Interviewer: The target is the rRNA maturation RNase YbeY from Roseococcus, or possibly one domain of it: MPRAEALARRAVEAALADQGATGHLTLLLTDDAEIRRLNGGFRGKEKATNVLSFPAPYGSLTLGDLALSLGVVRREAESEGRRLSAHYAHLIVHGVLHLLGHDHLVAGDAVVMERAEARIMHRLGLPNPWRTRWIDGGVVV
The binder is an 86-residue minibinder that starts as: QENVRVIIFESMKAAKRAIRKLLGDDDDDDDGETAQSLYSRLSKKSGGKPSIRANDIIRLLVIAEGLRAGLDAEEIEARMAALFSQ

Predicted structure:
Amino acid sequence: MPRAEALARRAVEAALADQGATGHLTLLLTDDAEIRRLNGGFRGKEKATNVLSFPAPYGSLTLGDLALSLGVVRREAESEGRRLSAHYAHLIVHGVLHLLGHDHLVAGDAVVMERAEARIMHRLGLPNPWRTRWIDGGVVV
Amino acid sequence: QENVRVIIFESMKAAKRAIRKLLGDDDDDDDGETAQSLYSRLSKKSGGKPSIRANDIIRLLVIAEGLRAGLDAEEIEARMAALFSQ
Repeated sequence: MPRAEALARRAVEAALADQGATGHLTLLLTDDAEIRRLNGGFRGKEKATNVLSFPAPYGSLTLGDLALSLGVVRREAESEGRRLSAHYAHLIVHGVLHLLGHDHLVAGDAVVMERAEARIMHRLGLPNPWRTRWIDGGVVV
Repeated sequence: QENVRVIIFESMKAAKRAIRKLLGDDDDDDDGETAQSLYSRLSKKSGGKPSIRANDIIRLLVIAEGLRAGLDAEEIEARMAALFSQ
């Protein structure tokens, strides 16, 4: 029984610190039944995530709210051959970056976001979600 | 200082329990009690202005209720706006 709450808190805090953001953020971690329909759109057409984000209005003291189904994340990690903790943390980091709003748009924004995700995951001691090779990035000298 | 505040709940039940604690009594007749009903009770107890923490928890309950009911994000956002605009 991993400490899912503790890892979620670390992931959120690391993402906010990386982005220089402050404020309130709420996270609902729930078992499957409440959140099973997180995916929007069709597979292959839209890259949906299993984290929902509800940004707060501009000027609010709260950044917004996230919702995540642990059961869906577990099933997805198994299906893709990813470590559960790594996939879970990545989805939370992705959701936080989404709540911070305006940097996920259009041309070049994906690269900026992916680099931030990789940087944050590295700080968490977790693998880069966008790298699949075994290059010397995994070797310590 | 410039604090990050993270509130995490693992279920609707846990979030409701937190609200009942803020209401400050042993009333546990929340069988099916909605976020709207809980917000109304909180507002009466606090003279119309629930705390920031209470509002955060109420938002999570609205989200959870909507997801359970099969609502999409826009419908859930509309419910939150309606609740907090009264």
Where do the two meet?

Designer: The binder's first strand, Val4 to Phe9, pairs with the target strand running from Gly23 to Thr30. Beside that strand lies a target helix with Glu5, Arg9, Val12 and Leu16. The binder's third helix covers target residues Thr26, Leu28, Phe54 and Asp65, where its Arg59 forms a salt bridge with Asp65. Structures and binding effects here are all computer predictions; nothing has been measured.

Interviewer: Start at the loop before the strand, with glutamine in place of Asn3. Is it expected to increase affinity?

Designer: No; no change is expected, so the parent stays. Asn3 only grazes the target's Thr22 and Gly23. Gln3 rests on Thr22 and adds a backbone pairing with Gly23. Both side chains are polar and uncharged, which may be why so little changes.

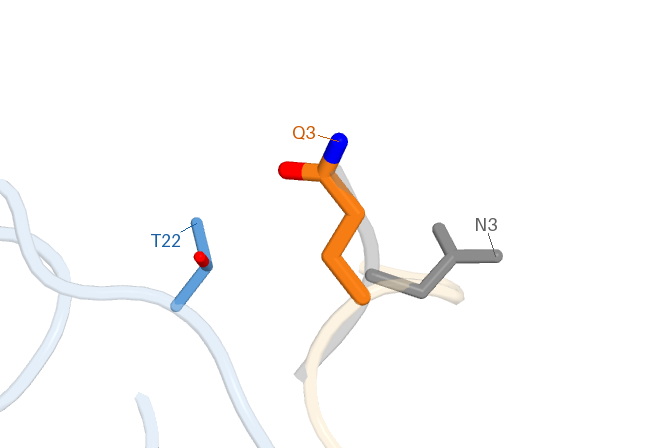
Close-up of glutamine in place of Asn3, with the target's Thr22. Each close-up shows one of several predicted models, with close polar atoms joined by dashes; the discussion ignores those that don't recur across predictions.

Interviewer: Next, leucine in place of Met12, at the start of the first helix. How do you classify that variant?

Designer: Neutral, by prediction, and the parent is kept. Met12 has only a light touch on the target's Glu34, and Leu12 has no steady contact. One greasy side chain replaces another, so a small effect seems reasonable.

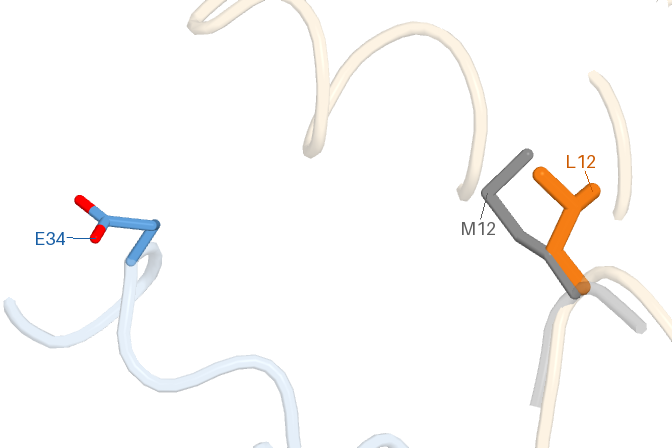
Close-up of leucine in place of Met12, with the target's Glu34.

Interviewer: Suppose the parent acquires valine in place of Ile7, mid-strand. Which way would binding move?

Designer: Probably nowhere; the prediction is flat and the parent is unchanged. Val7 keeps the backbone pairing with the target's Leu25 and Leu27 and still sits against Thr26. The lost carbon appears to matter little.

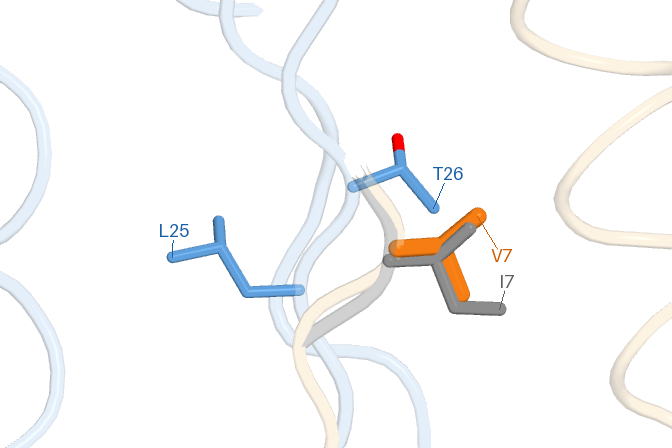
Close-up of valine in place of Ile7, with the target's Leu25 and Thr26.

Interviewer: Does isoleucine in place of Leu60, on the third helix, cost us anything in binding?

Designer: No, it is predicted to gain binding, and this variant becomes the parent. Residue 60 touches Thr26 and Leu28 on the target before and after. The one new contact is a hydrogen bond from the binder's Asp56 to His24, which may contribute, but the contacts don't fully explain the gain.

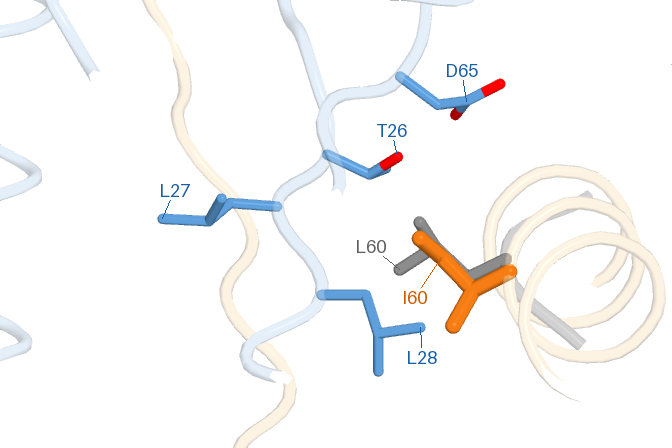
Close-up of isoleucine in place of Leu60, with the target's Thr26, Leu27, Leu28 and Asp65.

Interviewer: Now three swaps together: isoleucine in place of Val6, methionine in place of Asp56, and leucine in place of Ile60, which restores the original residue. Is an increase expected?

Designer: Yes, an increase is expected, and all three swaps carry forward. Ile6 keeps Val6's contacts with the target's Arg9 and Val12. Asp56 gives up its bond to His24, while Met56 lies against His24 and Leu25. Leu60 now touches Thr26 and Asp65. The binder also shifts on the target, so the gain can't be assigned to any one swap.

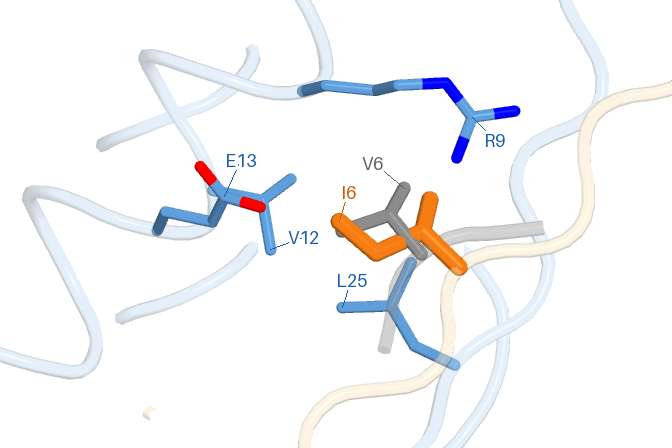
Close-up of isoleucine in place of Val6, with the target's Arg9, Val12, Glu13 and Leu25.

Interviewer: Classify another triple: valine in place of Arg5, glutamine in place of Met12, and leucine in place of Glu77 on the fourth helix.

Designer: Affinity-reducing, by prediction; the parent stays. Val5 keeps the strand pairing but loses a backbone bond to the target's His24. Met12 packs against Leu28 and Glu34, whereas Gln12 barely reaches Leu28. Leu77 gains Phe54 and Pro55, evidently without making up the difference. A polar side chain at 12 may hurt, but the swaps aren't separated.

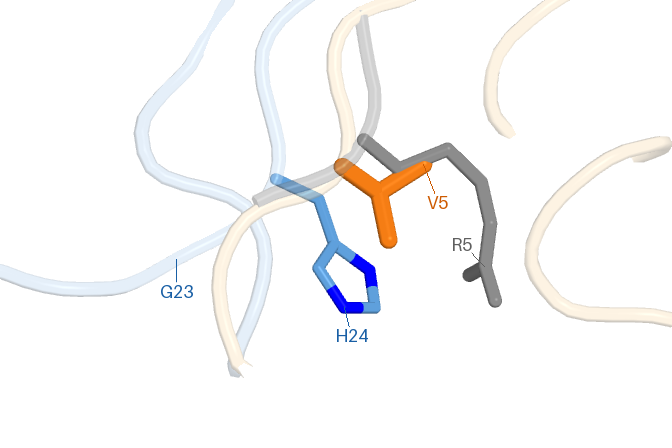
Close-up of valine in place of Arg5, with the target's Gly23 and His24.

Interviewer: If the parent takes isoleucine in place of Val4, at the strand's start, which direction does binding go?

Designer: It most likely stays flat, so the parent is unchanged. Ile4 holds Val4's contact with the target's Leu16 and adds Thr22, but neighbouring Arg5 loses its pairing with Gly23. The two effects may offset each other.

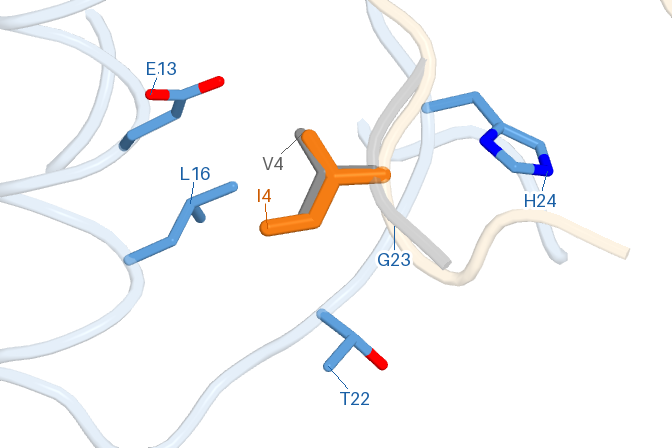
Close-up of isoleucine in place of Val4, with the target's Glu13, Leu16, Thr22, Gly23 and His24.

Interviewer: Would proline in place of Arg5, isoleucine in place of Met56 and glycine in place of Arg68 cost us binding?

Designer: Yes, a large loss is predicted, and the parent stays. In the parent, Arg5 pairs with the target's Gly23 and Leu25, Met56 covers His24 and Leu25, and Arg68 bridges to Glu34. The model can't place this variant reliably, so there are no new contacts to compare. Proline suits a paired strand poorly and is a likely suspect, though not an isolated one.

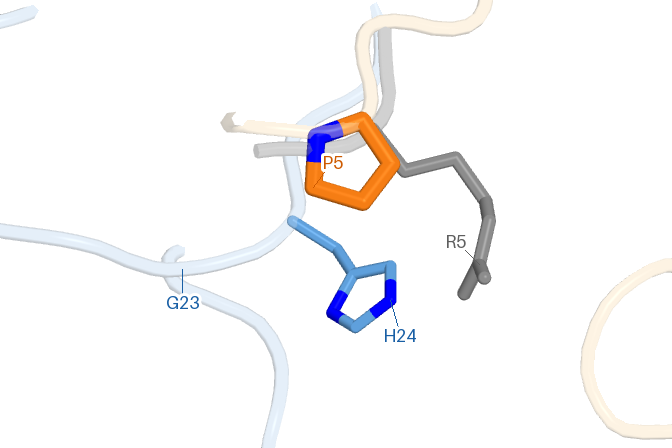
Close-up of proline in place of Arg5, with the target's Gly23 and His24.

Interviewer: Take arginine in place of Glu10, in the loop after the strand. Is it expected to raise affinity?

Designer: Yes, an increase is expected, and Arg10 joins the parent. Glu10 makes a backbone bond to the target's Thr30. Arg10 gives that up and forms a salt bridge with Glu5. Positive facing negative is the probable reason, and here a single swap carries the whole effect.

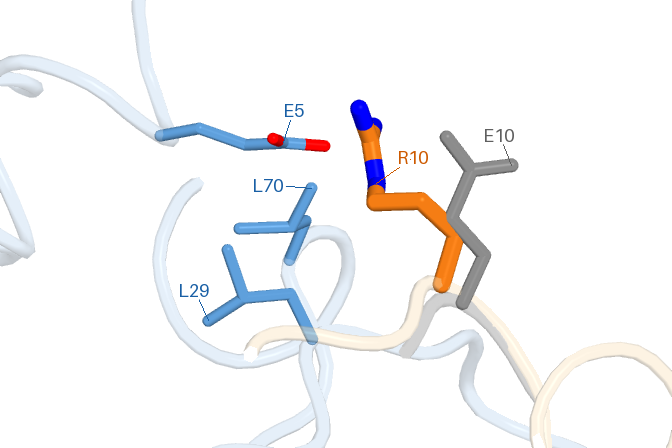
Close-up of arginine in place of Glu10, with the target's Glu5, Leu29 and Leu70.

Interviewer: How do you classify alanine in place of Arg68, on the third helix?

Designer: Neutral, as predicted; the parent keeps Arg68. That arginine bridges to the target's Glu34 but also sits near the like-charged Arg37. Ala68 makes no steady contact, so attraction and repulsion disappear together and may roughly cancel.

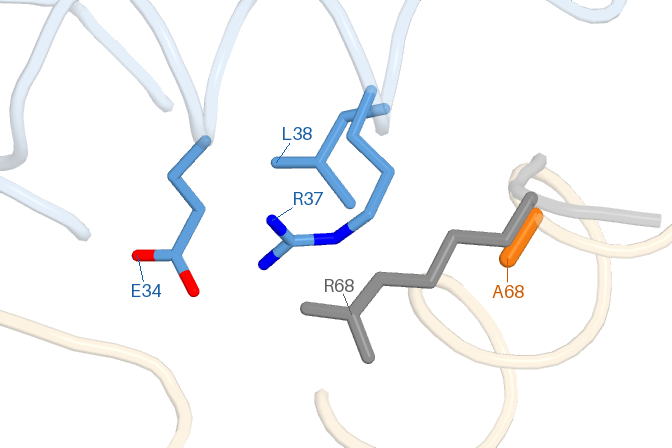
Close-up of alanine in place of Arg68, with the target's Glu34, Arg37 and Leu38.

Interviewer: Say the parent acquires proline in place of Met12. Which way does binding move?

Designer: Downward, most likely, so the parent stands. Met12 packs on the target's Leu28 and Glu34 and makes a backbone bond to Glu34. Pro12 keeps only Leu28, and the binder's Arg68 loses its bridge to Glu34 as well. Proline's restricted backbone probably contributes.

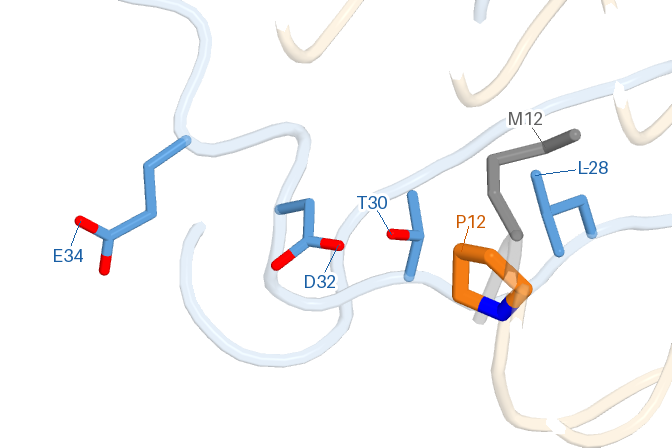
Close-up of proline in place of Met12, with the target's Leu28, Thr30, Asp32 and Glu34.

Interviewer: Does phenylalanine in place of Leu60 cost anything?

Designer: Yes, a heavy loss of binding is predicted, and Leu60 stays. Leu60 rests on the target's Asp65; Phe60 touches Thr26, Leu28 and Asp65. More contacts accompany a much worse result, so the contacts don't explain it. The ring's bulk may be a poor fit.

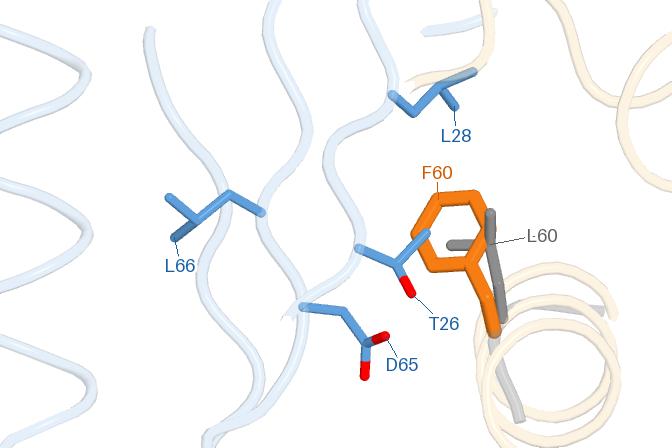
Close-up of phenylalanine in place of Leu60, with the target's Thr26, Leu28, Asp65 and Leu66.

Interviewer: Is tyrosine in place of Phe9, near the strand's end, expected to help?

Designer: No; a decrease is expected, and the parent is unchanged. Tyr9 retains the pairing with the target's Leu27 and Leu29 and adds contact with Thr26. The swap adds only a polar hydroxyl, which may be unwelcome, but nothing in the contacts shows why.

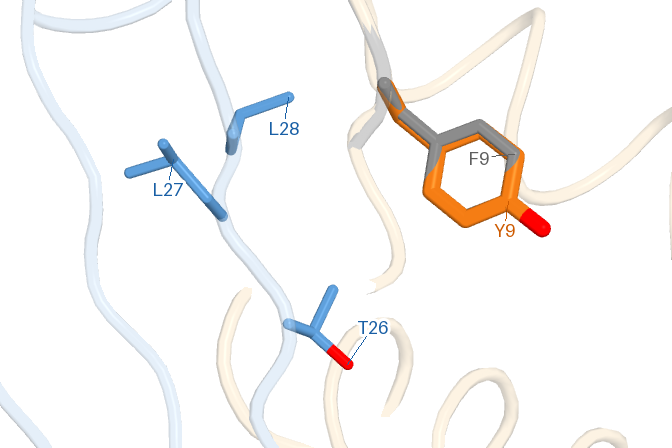
Close-up of tyrosine in place of Phe9, with the target's Thr26, Leu27 and Leu28.

Interviewer: Classify methionine in place of Ile8, threonine in place of Ser11 and methionine in place of Arg68, made together.

Designer: Strongly affinity-reducing, by prediction; the parent holds. Ile8 packs on the target's Glu5, Arg9, Leu27 and Leu29, and Met8 loses Leu29. Thr11 touches the target as lightly as Ser11. Met68 trades the salt bridge for packing on Glu34 and Ile35. Since alanine alone at 68 is predicted to be harmless, losing that bridge seems an unlikely sole cause.

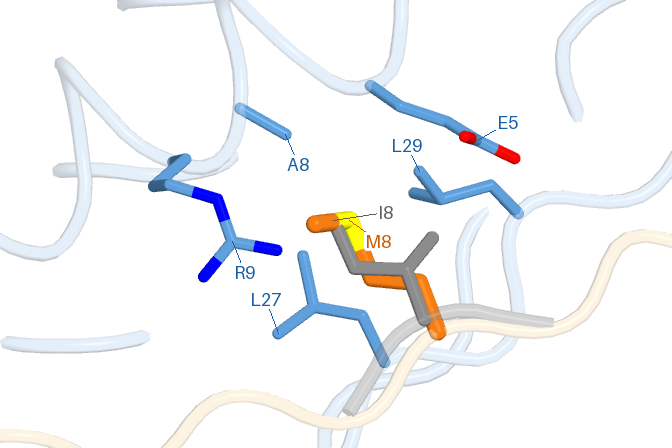
Close-up of methionine in place of Ile8, with the target's Glu5, Ala8, Arg9, Leu27 and Leu29.

Interviewer: Imagine the parent with isoleucine in place of Val4, proline in place of Phe9 and phenylalanine in place of Leu60. Which direction?

Designer: Sharply downward, most likely, so none carries forward. Ile4 keeps Val4's contacts with the target's Leu16 and Thr22. Pro9 loses the pairing with Leu27 and Leu29, and the binder shifts. Phe60 is predicted to be very harmful alone, so it probably accounts for part of the drop; proline's share is unresolved.

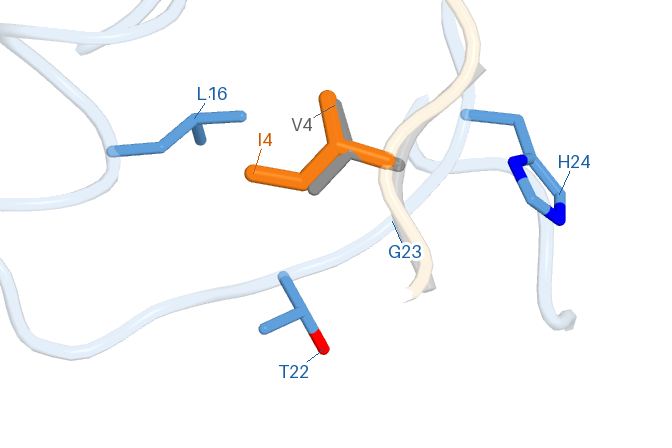
Close-up of isoleucine in place of Val4, with the target's Leu16, Thr22, Gly23 and His24.

Interviewer: Would alanine in place of Ser11, glycine in place of Ala64 and alanine in place of Arg68 cost us binding?

Designer: Yes, a large loss is predicted, and the parent remains. Ser11 and Ala64 touch the target only lightly, and their replacements do slightly less. Arg68 loses its bridge to Glu34, yet that swap alone is predicted to be neutral. Glycine may loosen the third helix, but these contacts don't settle the cause.

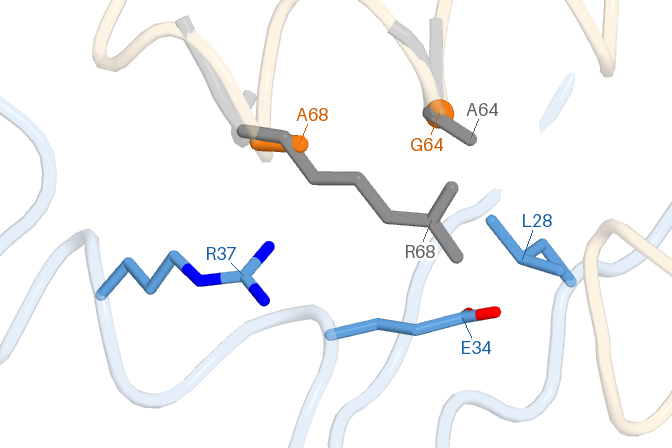
Close-up of alanine in place of Arg68 and glycine in place of Ala64, with the old binder laid onto the new pose and the target's Leu28, Glu34 and Arg37.

Interviewer: Back to the leading loop: aspartate in place of Asn3. Is a gain expected?

Designer: No; no change is expected, and Asn3 stays. In this parent, Asn3 packs on the target's Thr22 and pairs with Gly23. Asp3 loses both and only brushes His24, while Arg5 also loses its Gly23 pairing. This end of the strand seems to contribute little.

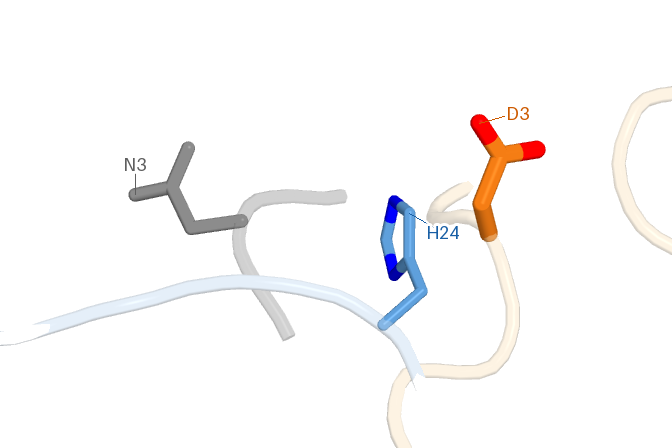
Close-up of aspartate in place of Asn3, with the old binder laid onto the new pose and the target's His24.

Interviewer: And threonine in place of Val4, tyrosine in place of Arg5 and asparagine in place of Ile8, together?

Designer: Classed as strongly affinity-reducing, by prediction; the parent stays. Thr4 exchanges the target's Leu16 and Thr22 for Val12. Tyr5 keeps Leu25 but loses the Gly23 pairing. Asn8 retains only Leu29 of Ile8's four contacts, and the binder shifts. A polar residue in that greasy spot is a plausible culprit, but not a proven one.

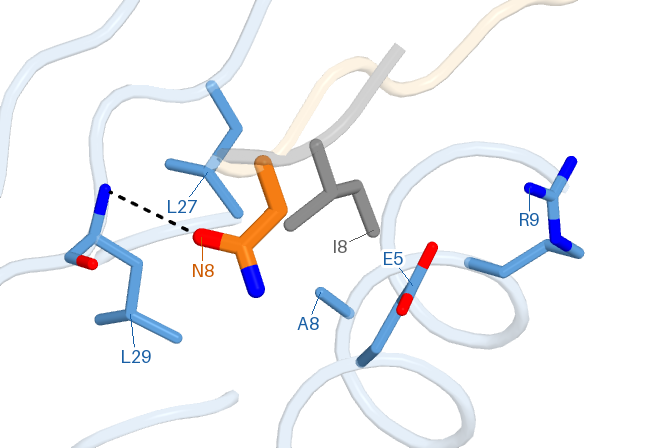
Close-up of asparagine in place of Ile8, with the target's Glu5, Ala8, Arg9, Leu27 and Leu29.

Interviewer: Which design stands as the overall best?

Designer: The parent with Ile6, Arg10 and Met56, and the original Leu60. It is predicted to bind far better than the starting design: QENVRIIIFRSMKAAKRAIRKLLGDDDDDDDGETAQSLYSRLSKKSGGKPSIRANMIIRLLVIAEGLRAGLDAEEIEARMAALFSQ

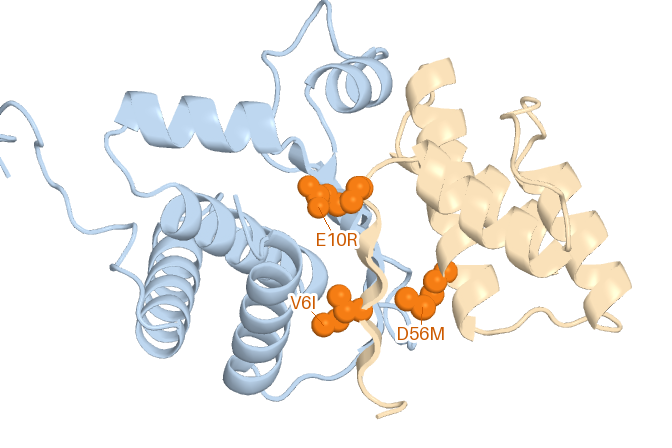
The whole final complex, target pale blue and binder pale orange, with side chains that differ from the start as orange spheres.

Interviewer: So what does this target want from a binder?

Designer: The predictions favor a greasy strand paired with target residues Gly23 to Leu29. Position 7 accepts isoleucine or valine, and position 4 accepts valine or isoleucine. Ile8 looks worth keeping, since both replacements came in failing groups. Phe9 should stay: tyrosine alone is predicted to hurt. Arg5 also looks best left alone, though its swaps were never isolated.

After the strand, position 10 wants a positive charge facing the target's Glu5, the clearest single lesson here. Position 12 suits a greasy side chain such as methionine; proline is predicted to hurt, and glutamine is doubtful.

On the third helix, position 60 wants leucine or isoleucine, not phenylalanine. Met56 came with a gain, but in company. Arg59, bridging to Asp65, and Ile63, against Phe54 and Asp65, look important but are untested. Positions 3 and 68 tolerate single changes.

Avoid proline in the strand, where both attempts came in failing groups. And don't count contacts alone: Phe60 touches more of the target and is still predicted to bind far worse.